Designing a minibinder against the ribosomal processing cysteine protease Prp from Oscillospiraceae

Target sequence: MTNIKIYRDKNKNIVKAEFDGHALFSNENDIVCAALSAVSYLTANGIENVAKVNIGYETGDGYLYFVLPRDIDEDKRKKANVLLESMYLFLTDLQKQYSDCISISDLEV

Starting binder sequence: SPNEELYELILKHMEKLFEQAGMSKEDVVEMAEKVFKEIISKMSEENAETFKEILEAVLMELAEGDEELEEEIKEFFESQ

A model of the two together, with the target as the first chain:
Amino acid sequence: MTNIKIYRDKNKNIVKAEFDGHALFSNENDIVCAALSAVSYLTANGIENVAKVNIGYETGDGYLYFVLPRDIDEDKRKKANVLLESMYLFLTDLQKQYSDCISISDLEV
Amino acid sequence: SPNEELYELILKHMEKLFEQAGMSKEDVVEMAEKVFKEIISKMSEENAETFKEILEAVLMELAEGDEELEEEIKEFFESQ
Repeated sequence: MTNIKIYRDKNKNIVKAEFDGHALFSNENDIVCAALSAVSYLTANGIENVAKVNIGYETGDGYLYFVLPRDIDEDKRKKANVLLESMYLFLTDLQKQYSDCISISDLEV
Repeated sequence: SPNEELYELILKHMEKLFEQAGMSKEDVVEMAEKVFKEIISKMSEENAETFKEILEAVLMELAEGDEELEEEIKEFFESQ
């Protein structure tokens, strides 16, 4: 089971994402976890390299976490939002097909 | 088929990165190849081969019509 927490500010911008259970590449869920990893890391890289936003992130056994800075200018926020909302749609579509593997929580900061 | 469903979901996401986020196809491919290298060792042998096939198919579809990028993708996955 991968537990995903998506945090939004009062303006509904995604500002933080946590993936717990991400490194649990068990025989049962390895392919679903690989898809999750690919999209989450690609999103983080896109935010840094395309949106030009320096994000805080860390990885470990079964854990991926990233957070956006609070003072992003409007143009960079718009690009980051496209990447983050695309990731969110992927996660919800993936969860619909693999509901036993993925839990998504929407939280406010 | 689970593999076809994963293929379609990943392709949909990568197309959005290119079309809506302003990433070039080359940038999407490069980042996806980097991500593949980072995660492949964490997978079982069976699932690593399956994910390799899915990701290669996604990137080839994204790169369709770009002969240089298509060849780069083929060469990358042959070396994996």

All structures and binding effects described here are predicted by computation, and none has been measured in a laboratory.

Q: The starting binder is the first reference. Its I10, in helix 1, rests against target F90, and its loop residue M43 against target A34. What do I10L and M43L do together?

A: Predicted affinity rises, and this mutant becomes the reference. Both leucines keep the partners of the residues they replace, so the contacts do not explain the gain. Leucine may simply fit these nonpolar spots better, but neither substitution can be credited alone.

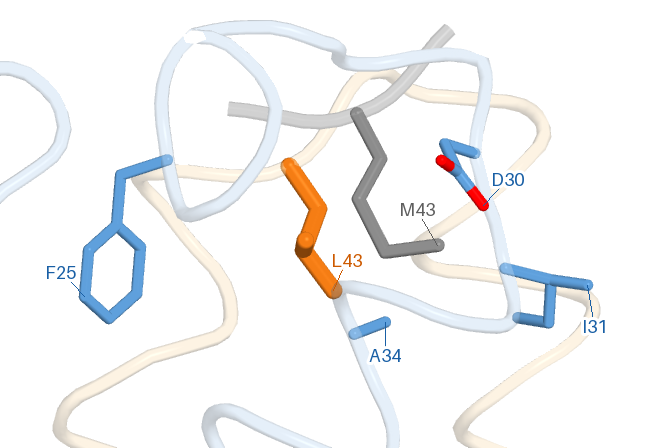
M43L near target F25, D30, I31 and A34, with the old side chain gray, the new one orange and target residues blue, as in all close-ups. Each close-up shows one of several predicted models, with close polar atoms joined by dashes; a bond that most other predictions lack is treated as absent in the text.

Q: Binder L9, in helix 1, lies against target F90, D93 and L94, while loop residue S44 hydrogen-bonds to the backbone of target E28. How does a mutant with L9F and S44A fare?

A: It is far less likely to bind, by the model, which finds no reliable placement for it. Phenylalanine may crowd the leucine's site, and alanine has no hydroxyl for the hydrogen bond. Either could be responsible.

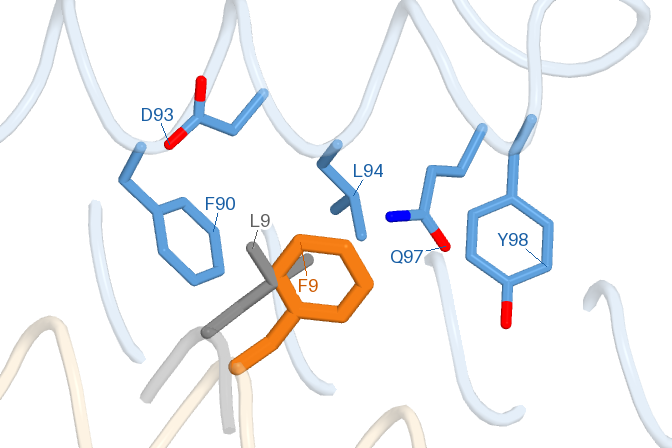
L9F with target F90, D93, L94, Q97 and Y98.

Q: Binder H13, in helix 1, touches target V39, S86 and F90 and hydrogen-bonds to S86. What is the effect of H13L?

A: The calculation strongly disfavors it, and the binding geometry becomes uncertain. Leucine is greasy but cannot form a side-chain hydrogen bond, which suggests that this site wants a polar group along with packing.

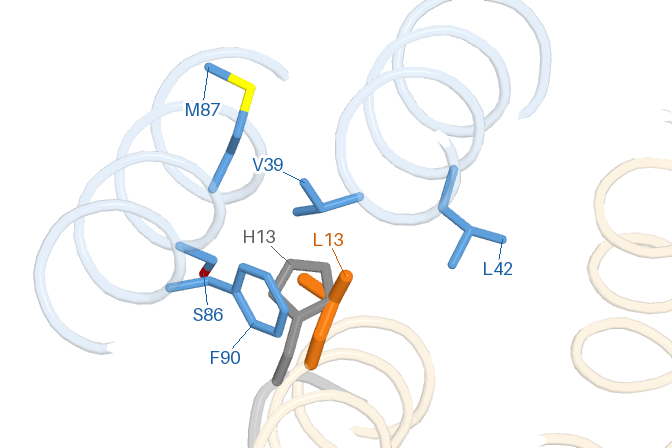
H13L with target V39, L42, S86, M87 and F90.

Q: Binder L10 sits against the ring of target F90. What happens with L10Q?

A: Predicted affinity falls sharply, with no dependable model of the complex. Glutamine probably brings an amide into a nonpolar patch, where it would shed water without finding hydrogen-bond partners.

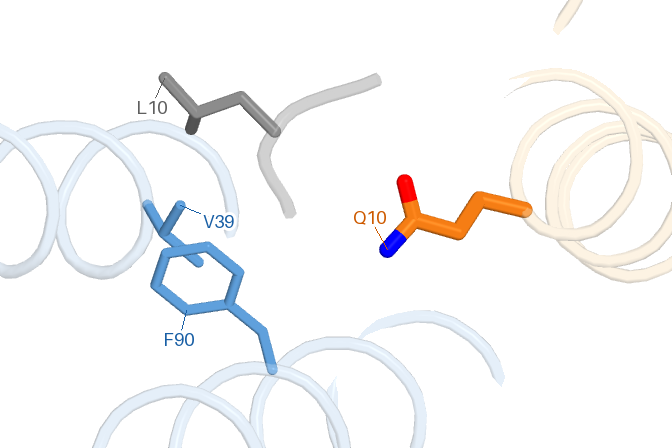
L10Q, overlaid on the reference pose, with target V39 and F90.

Q: In helix 3, binder N47 hydrogen-bonds to the backbone of target E28 and touches target N29. What does N47S change?

A: Predicted affinity is about level, so the reference stays. The shorter serine only grazes target D30 and I31, while binder A21 gains contact with target L83. The asparagine's hydrogen bond appears dispensable, perhaps because water can replace it.

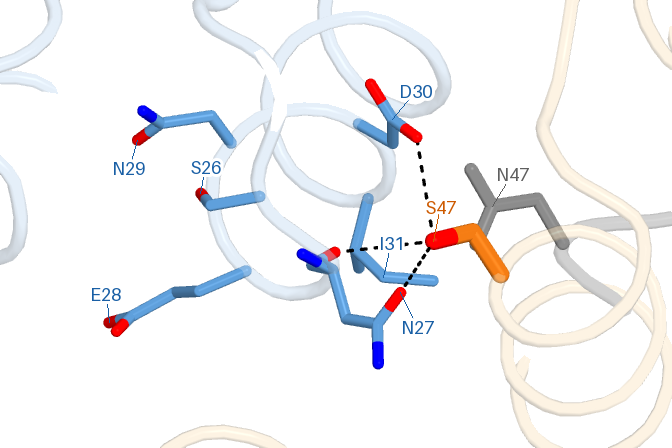
N47S with target residues S26 through I31.

Q: Binder S44 bonds to the backbone of target E28, and binder T50, in helix 3, leans on target I31. What comes of S44N with T50W?

A: The pair is expected to hurt, and the model cannot dock the mutant with confidence. Tryptophan may be too bulky beside I31, or asparagine may not reproduce serine's bonding geometry. The two effects cannot be separated.

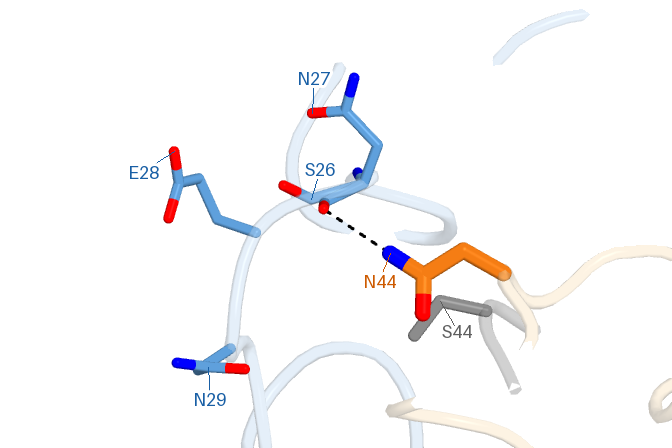
S44N with target S26, N27, E28 and N29.

Q: Binder V35, in helix 2, nestles among target A38, Y41, L42 and N45. How does V35L compare?

A: It is computed to be unfavorable. Leucine keeps only A38 and Y41, and binder L9, M31 and I39 lose touch with target D93, L42 and A38, respectively. New contacts elsewhere, including binder E38 on target Y41, do not compensate. The extra carbon may push helix 2 out of a snug fit.

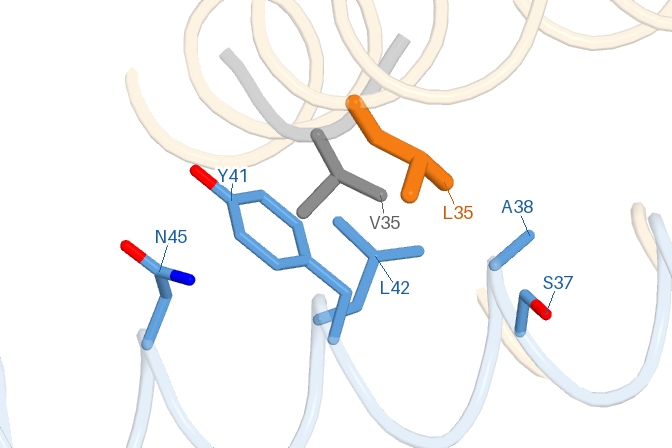
V35L with target S37, A38, Y41, L42 and N45.

Q: Binder L9 covers target F90, D93 and L94. What does L9N do?

A: This mutant is much less likely to bind, by the model, and has no trustworthy pose. A short polar amide is probably poor cover for F90 and L94. Because the substitution stands alone, it shows that position 9 is sensitive in its own right.

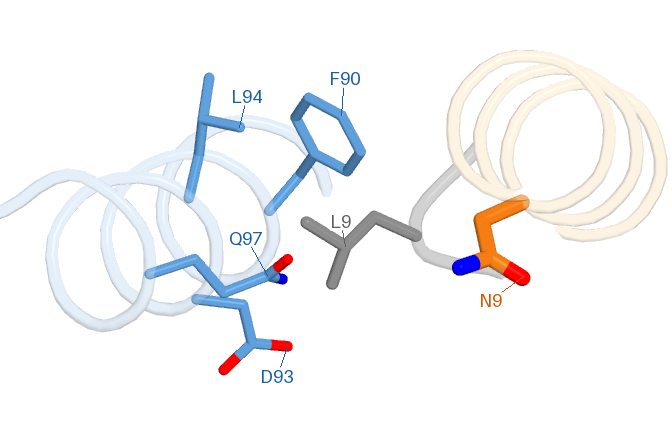
L9N with target F90, D93, L94 and Q97.

Q: Binder A21, in the loop after helix 1, just brushes target V82 and L83. What follows from A21N?

A: Predicted affinity falls. Asparagine makes fuller contact with both residues, but binder H13 loses its hydrogen bond to target S86. Pressing an amide against nonpolar side chains may be costly and may also shift helix 1.

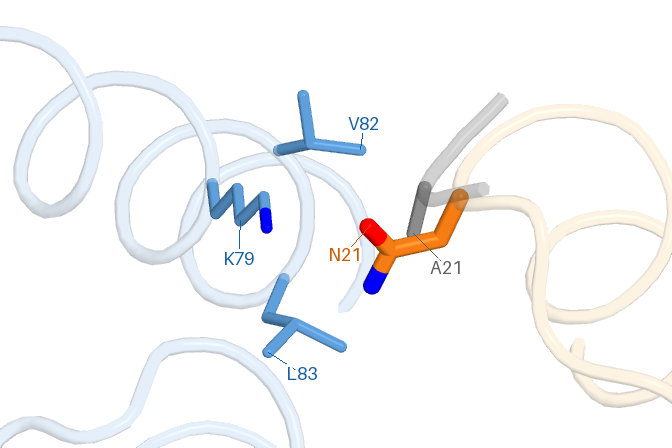
A21N with target K79, V82 and L83.

Q: Binder E38, in helix 2, hydrogen-bonds to target N45. How does the calculation treat E38S?

A: It is heavily disfavored, and no convincing bound arrangement emerges. Serine is probably too short to reach N45. It also removes a charge and supports helices less well, so the lost bond may be only part of the cause.

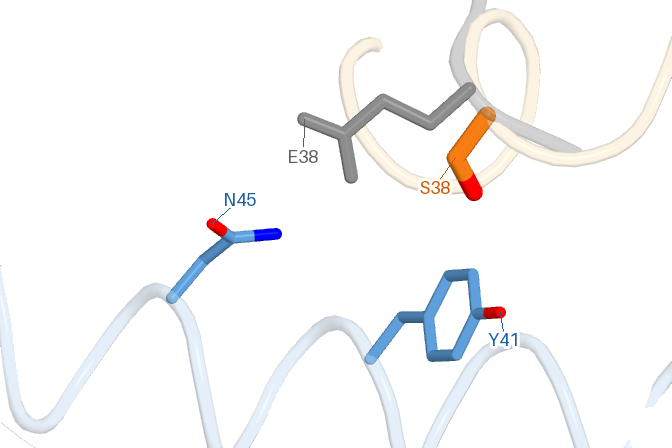
E38S, overlaid on the reference pose, with target Y41 and N45.

Q: In helix 1, binder L6 contacts target I31 and Y98, and binder L10 contacts target F90. What results from L6Q with L10T?

A: The combination is expected to hurt badly, leaving the binder's position unresolved. Both substitutions make a nonpolar helix face more polar. That agrees with L10Q, but the separate cost of L6Q is unknown.

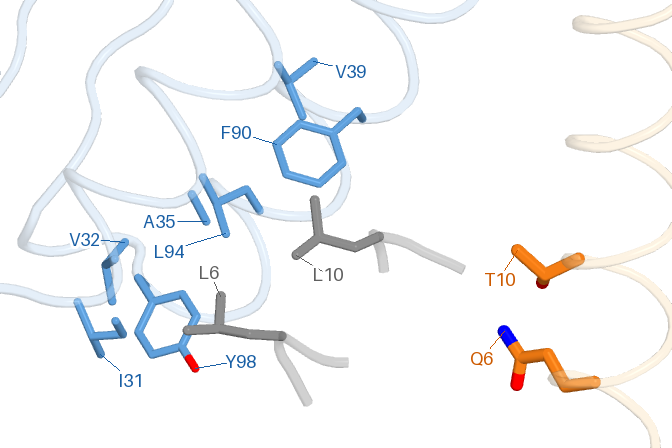
L6Q and L10T, overlaid on the reference pose, with target I31, V32, A35, V39, F90, L94 and Y98.

Q: Binder E78, in helix 4, has no consistent contact with the target. What is the effect of E78A?

A: The calculation is essentially indifferent, and the substitution is not kept. Alanine has no lasting target contact either, which likely explains the result. Binder A21 again settles against target L83, with no evident benefit.

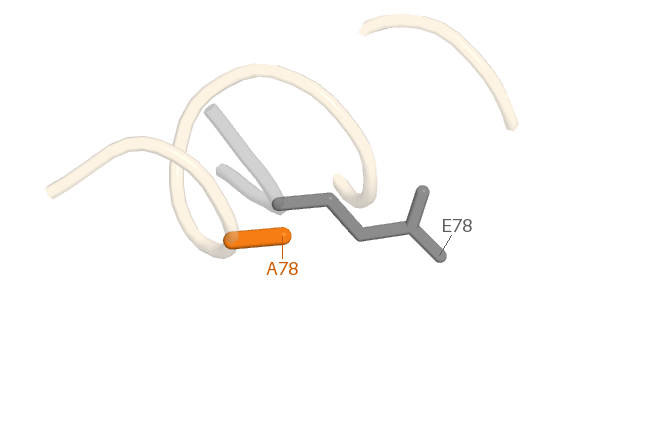
E78A, with no target residue near enough to draw.

Q: Binder M31, in helix 2, lies across target L42, N45 and G46. How does M31E fare?

A: It is favored by the calculation and becomes the reference. Glutamate trades that packing for a hydrogen bond to target N49, and the A21 contact with target L83 reappears. A long polar side chain plausibly suits this part of the target, where asparagines offer hydrogen-bond donors.

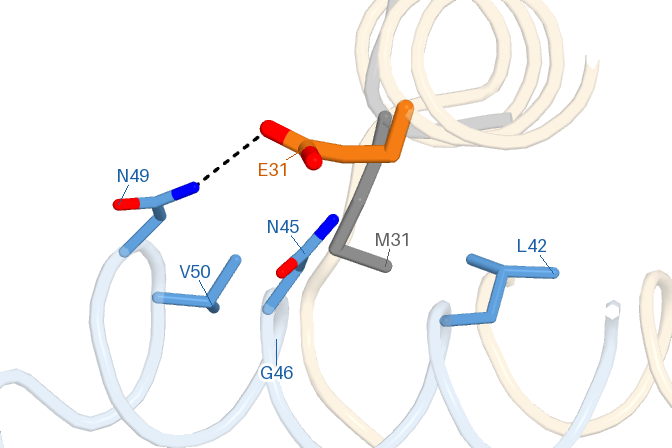
M31E with target L42, N45, G46, N49 and V50.

Q: Binder K16, in helix 1, makes only glancing contact with target S86 and L89. What happens with K16R?

A: Predicted affinity rises, so R16 is carried forward. Arginine packs against both residues and hydrogen-bonds to the backbone and side chain of S86. Its broad guanidinium group probably reaches acceptors that lysine's amine misses.

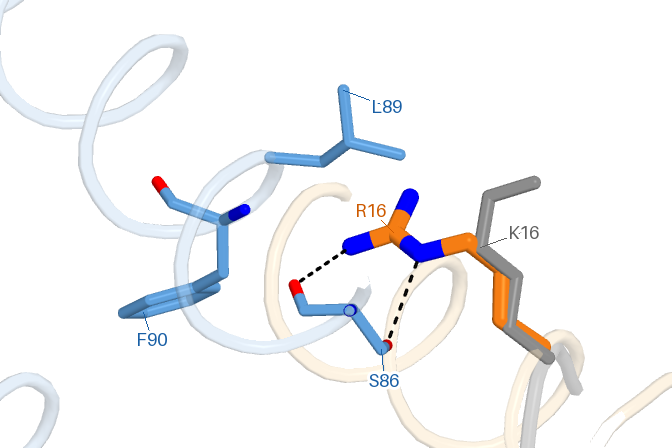
K16R with target S86, L89 and F90.

Q: Binder I39, in helix 2, touches target Y41. What does I39V do?

A: The mutant is more likely to bind, by the model, and takes over as the reference. Though smaller, valine contacts target A34, S37, A38 and Y41, and binder E38 now rests on Y41 too. Removing a carbon may let the helix sit closer. The gain comes even though binder L6 leaves target Y98 and binder E31 loses its bond to target N49.

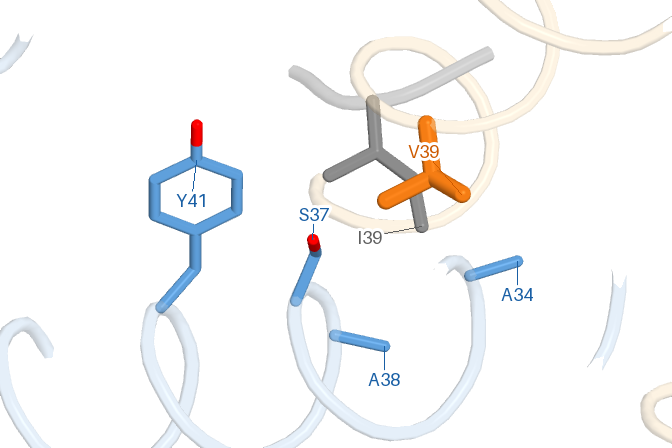
I39V with target A34, S37, A38 and Y41.

Q: Binder E31 now only skims target L42, N45 and N49, while binder V35 fits against target A38, Y41 and L42. What comes of E31N with V35I?

A: Together they are computed to be unfavorable. N31 touches target N45, and I35 keeps A38 and Y41 but loses L42. Some contacts form elsewhere, but binder L10, E38 and V39 part from target A35, Y41 and A34, respectively. The resemblance to V35L suggests crowding at position 35, although E31N may contribute.

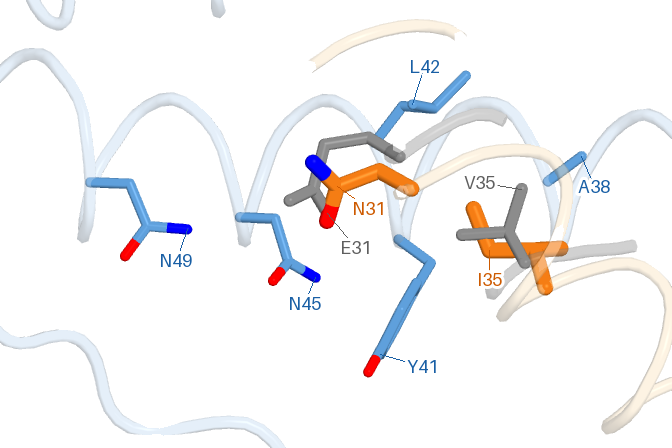
V35I and E31N with target A38, Y41, L42, N45 and N49.

Q: In the current reference, binder H13 touches target V39 and S86 and hydrogen-bonds to S86. How does H13E compare?

A: Predicted affinity hardly moves, and histidine stays. Glutamate keeps those interactions and adds target F90. Binder E31 regains its bond to target N49, while binder R16 loses its packing and backbone bond at S86. Set beside H13L, this suggests that hydrogen bonding matters more here than the histidine ring itself.

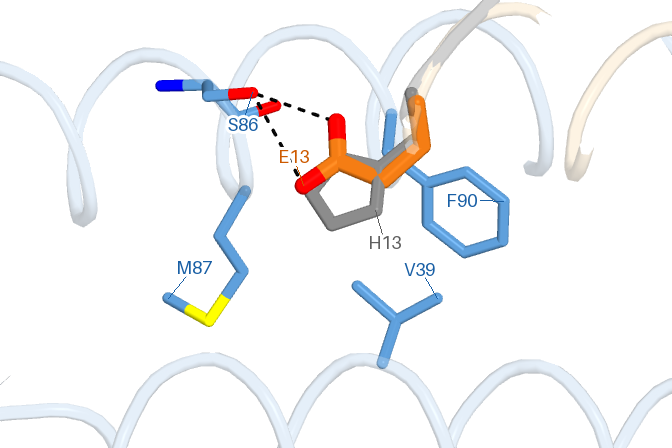
H13E with target V39, S86, M87 and F90.

Q: Binder L10 contacts target A35 and F90, and binder H13 contacts target V39 and bonds to target S86. What is the result of L10Y with H13F?

A: The calculation disfavors this mutant. Y10 adds target A38, and F13 spreads over target V39, L42, S86, M87 and F90 but forms no hydrogen bond. Despite new bonds from binder E31 and S44, binder P2, L6 and M14 lose interactions with target Y98, I31 and L42, respectively. The rings may displace helix 1, or the missing polar group at position 13 may be the cost.

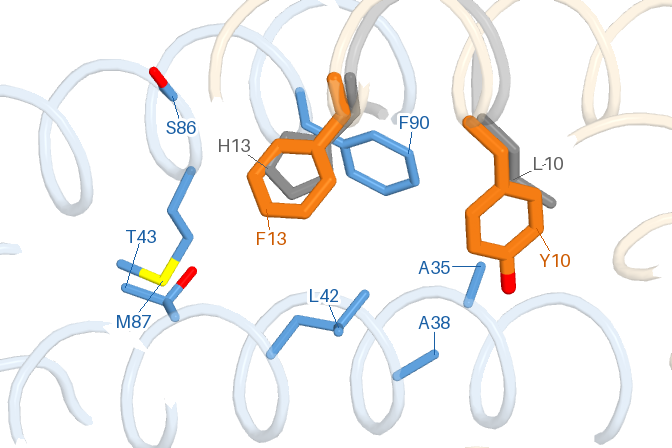
H13F and L10Y with target A35, A38, L42, T43, S86, M87 and F90.

Q: Binder H13 sits by target V39 and bonds to target S86, while binder loop residue L43 touches target A34. What do H13Y and L43E do together?

A: Predicted affinity rises, and this mutant becomes the reference. Y13 covers the same target residues as F13 did, and also hydrogen-bonds to the backbones of target V39 and T43 and to the T43 side chain. E43 still touches A34. Binder F51 gains contact with target I31 as binder N47 loses it, and binder R16 gives up its bond to the S86 side chain. A ring with a bonding tip is a plausible source of the gain, but L43E may share the credit.

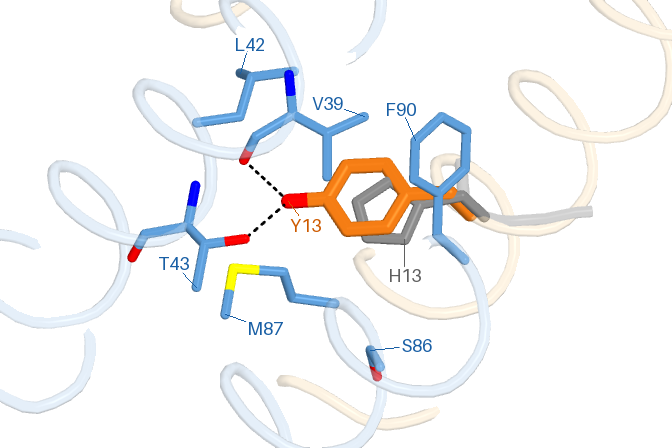
H13Y with target V39, L42, T43, S86, M87 and F90.

This last mutant is the best overall. It differs from the start by I10L, H13Y, K16R, M31E, I39V and M43E, has a confidently modelled interface, and is far more likely to bind, by the model.

Final binder sequence: SPNEELYELLLKYMERLFEQAGMSKEDVVEEAEKVFKEVISKESEENAETFKEILEAVLMELAEGDEELEEEIKEFFESQ

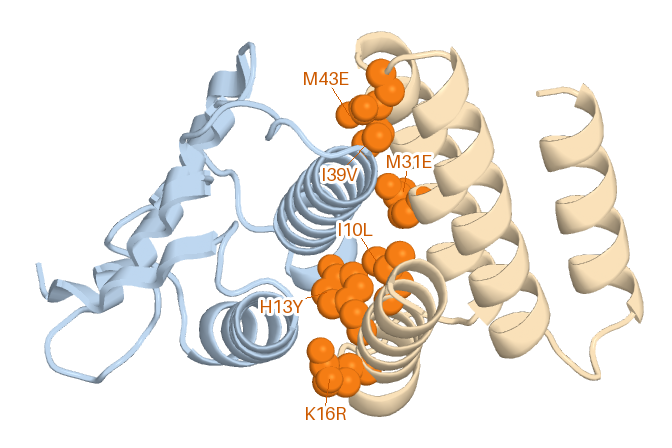
The final complex, with the target pale blue, the binder pale orange and side chains that differ from the start as orange spheres.

For this target, the predictions favor a binder whose helix 1 presents a nonpolar face, with L6 on target I31 and A35, L9 on target F90 and L94, and L10 on target A35 and F90. Binder position 13 seems to need both packing and hydrogen bonding, which tyrosine supplies by reaching target V39 and T43. Arginine is preferred to lysine at binder position 16, beside target S86 and L89. Binder K12 forms a salt bridge with target D93, though its value is untested.

On helix 2, the predictions favor compact valines at positions 35 and 39, facing target A38 and Y41, and glutamates at 31 and 38, near target N45 and Y41. Binder positions 47 and 78 tolerate the smaller residues tried. The changes to avoid, by the model, are polar amides at binder positions 9, 10 and 21, a purely nonpolar side chain at 13, extra bulk at 35, and shortening 38 to serine.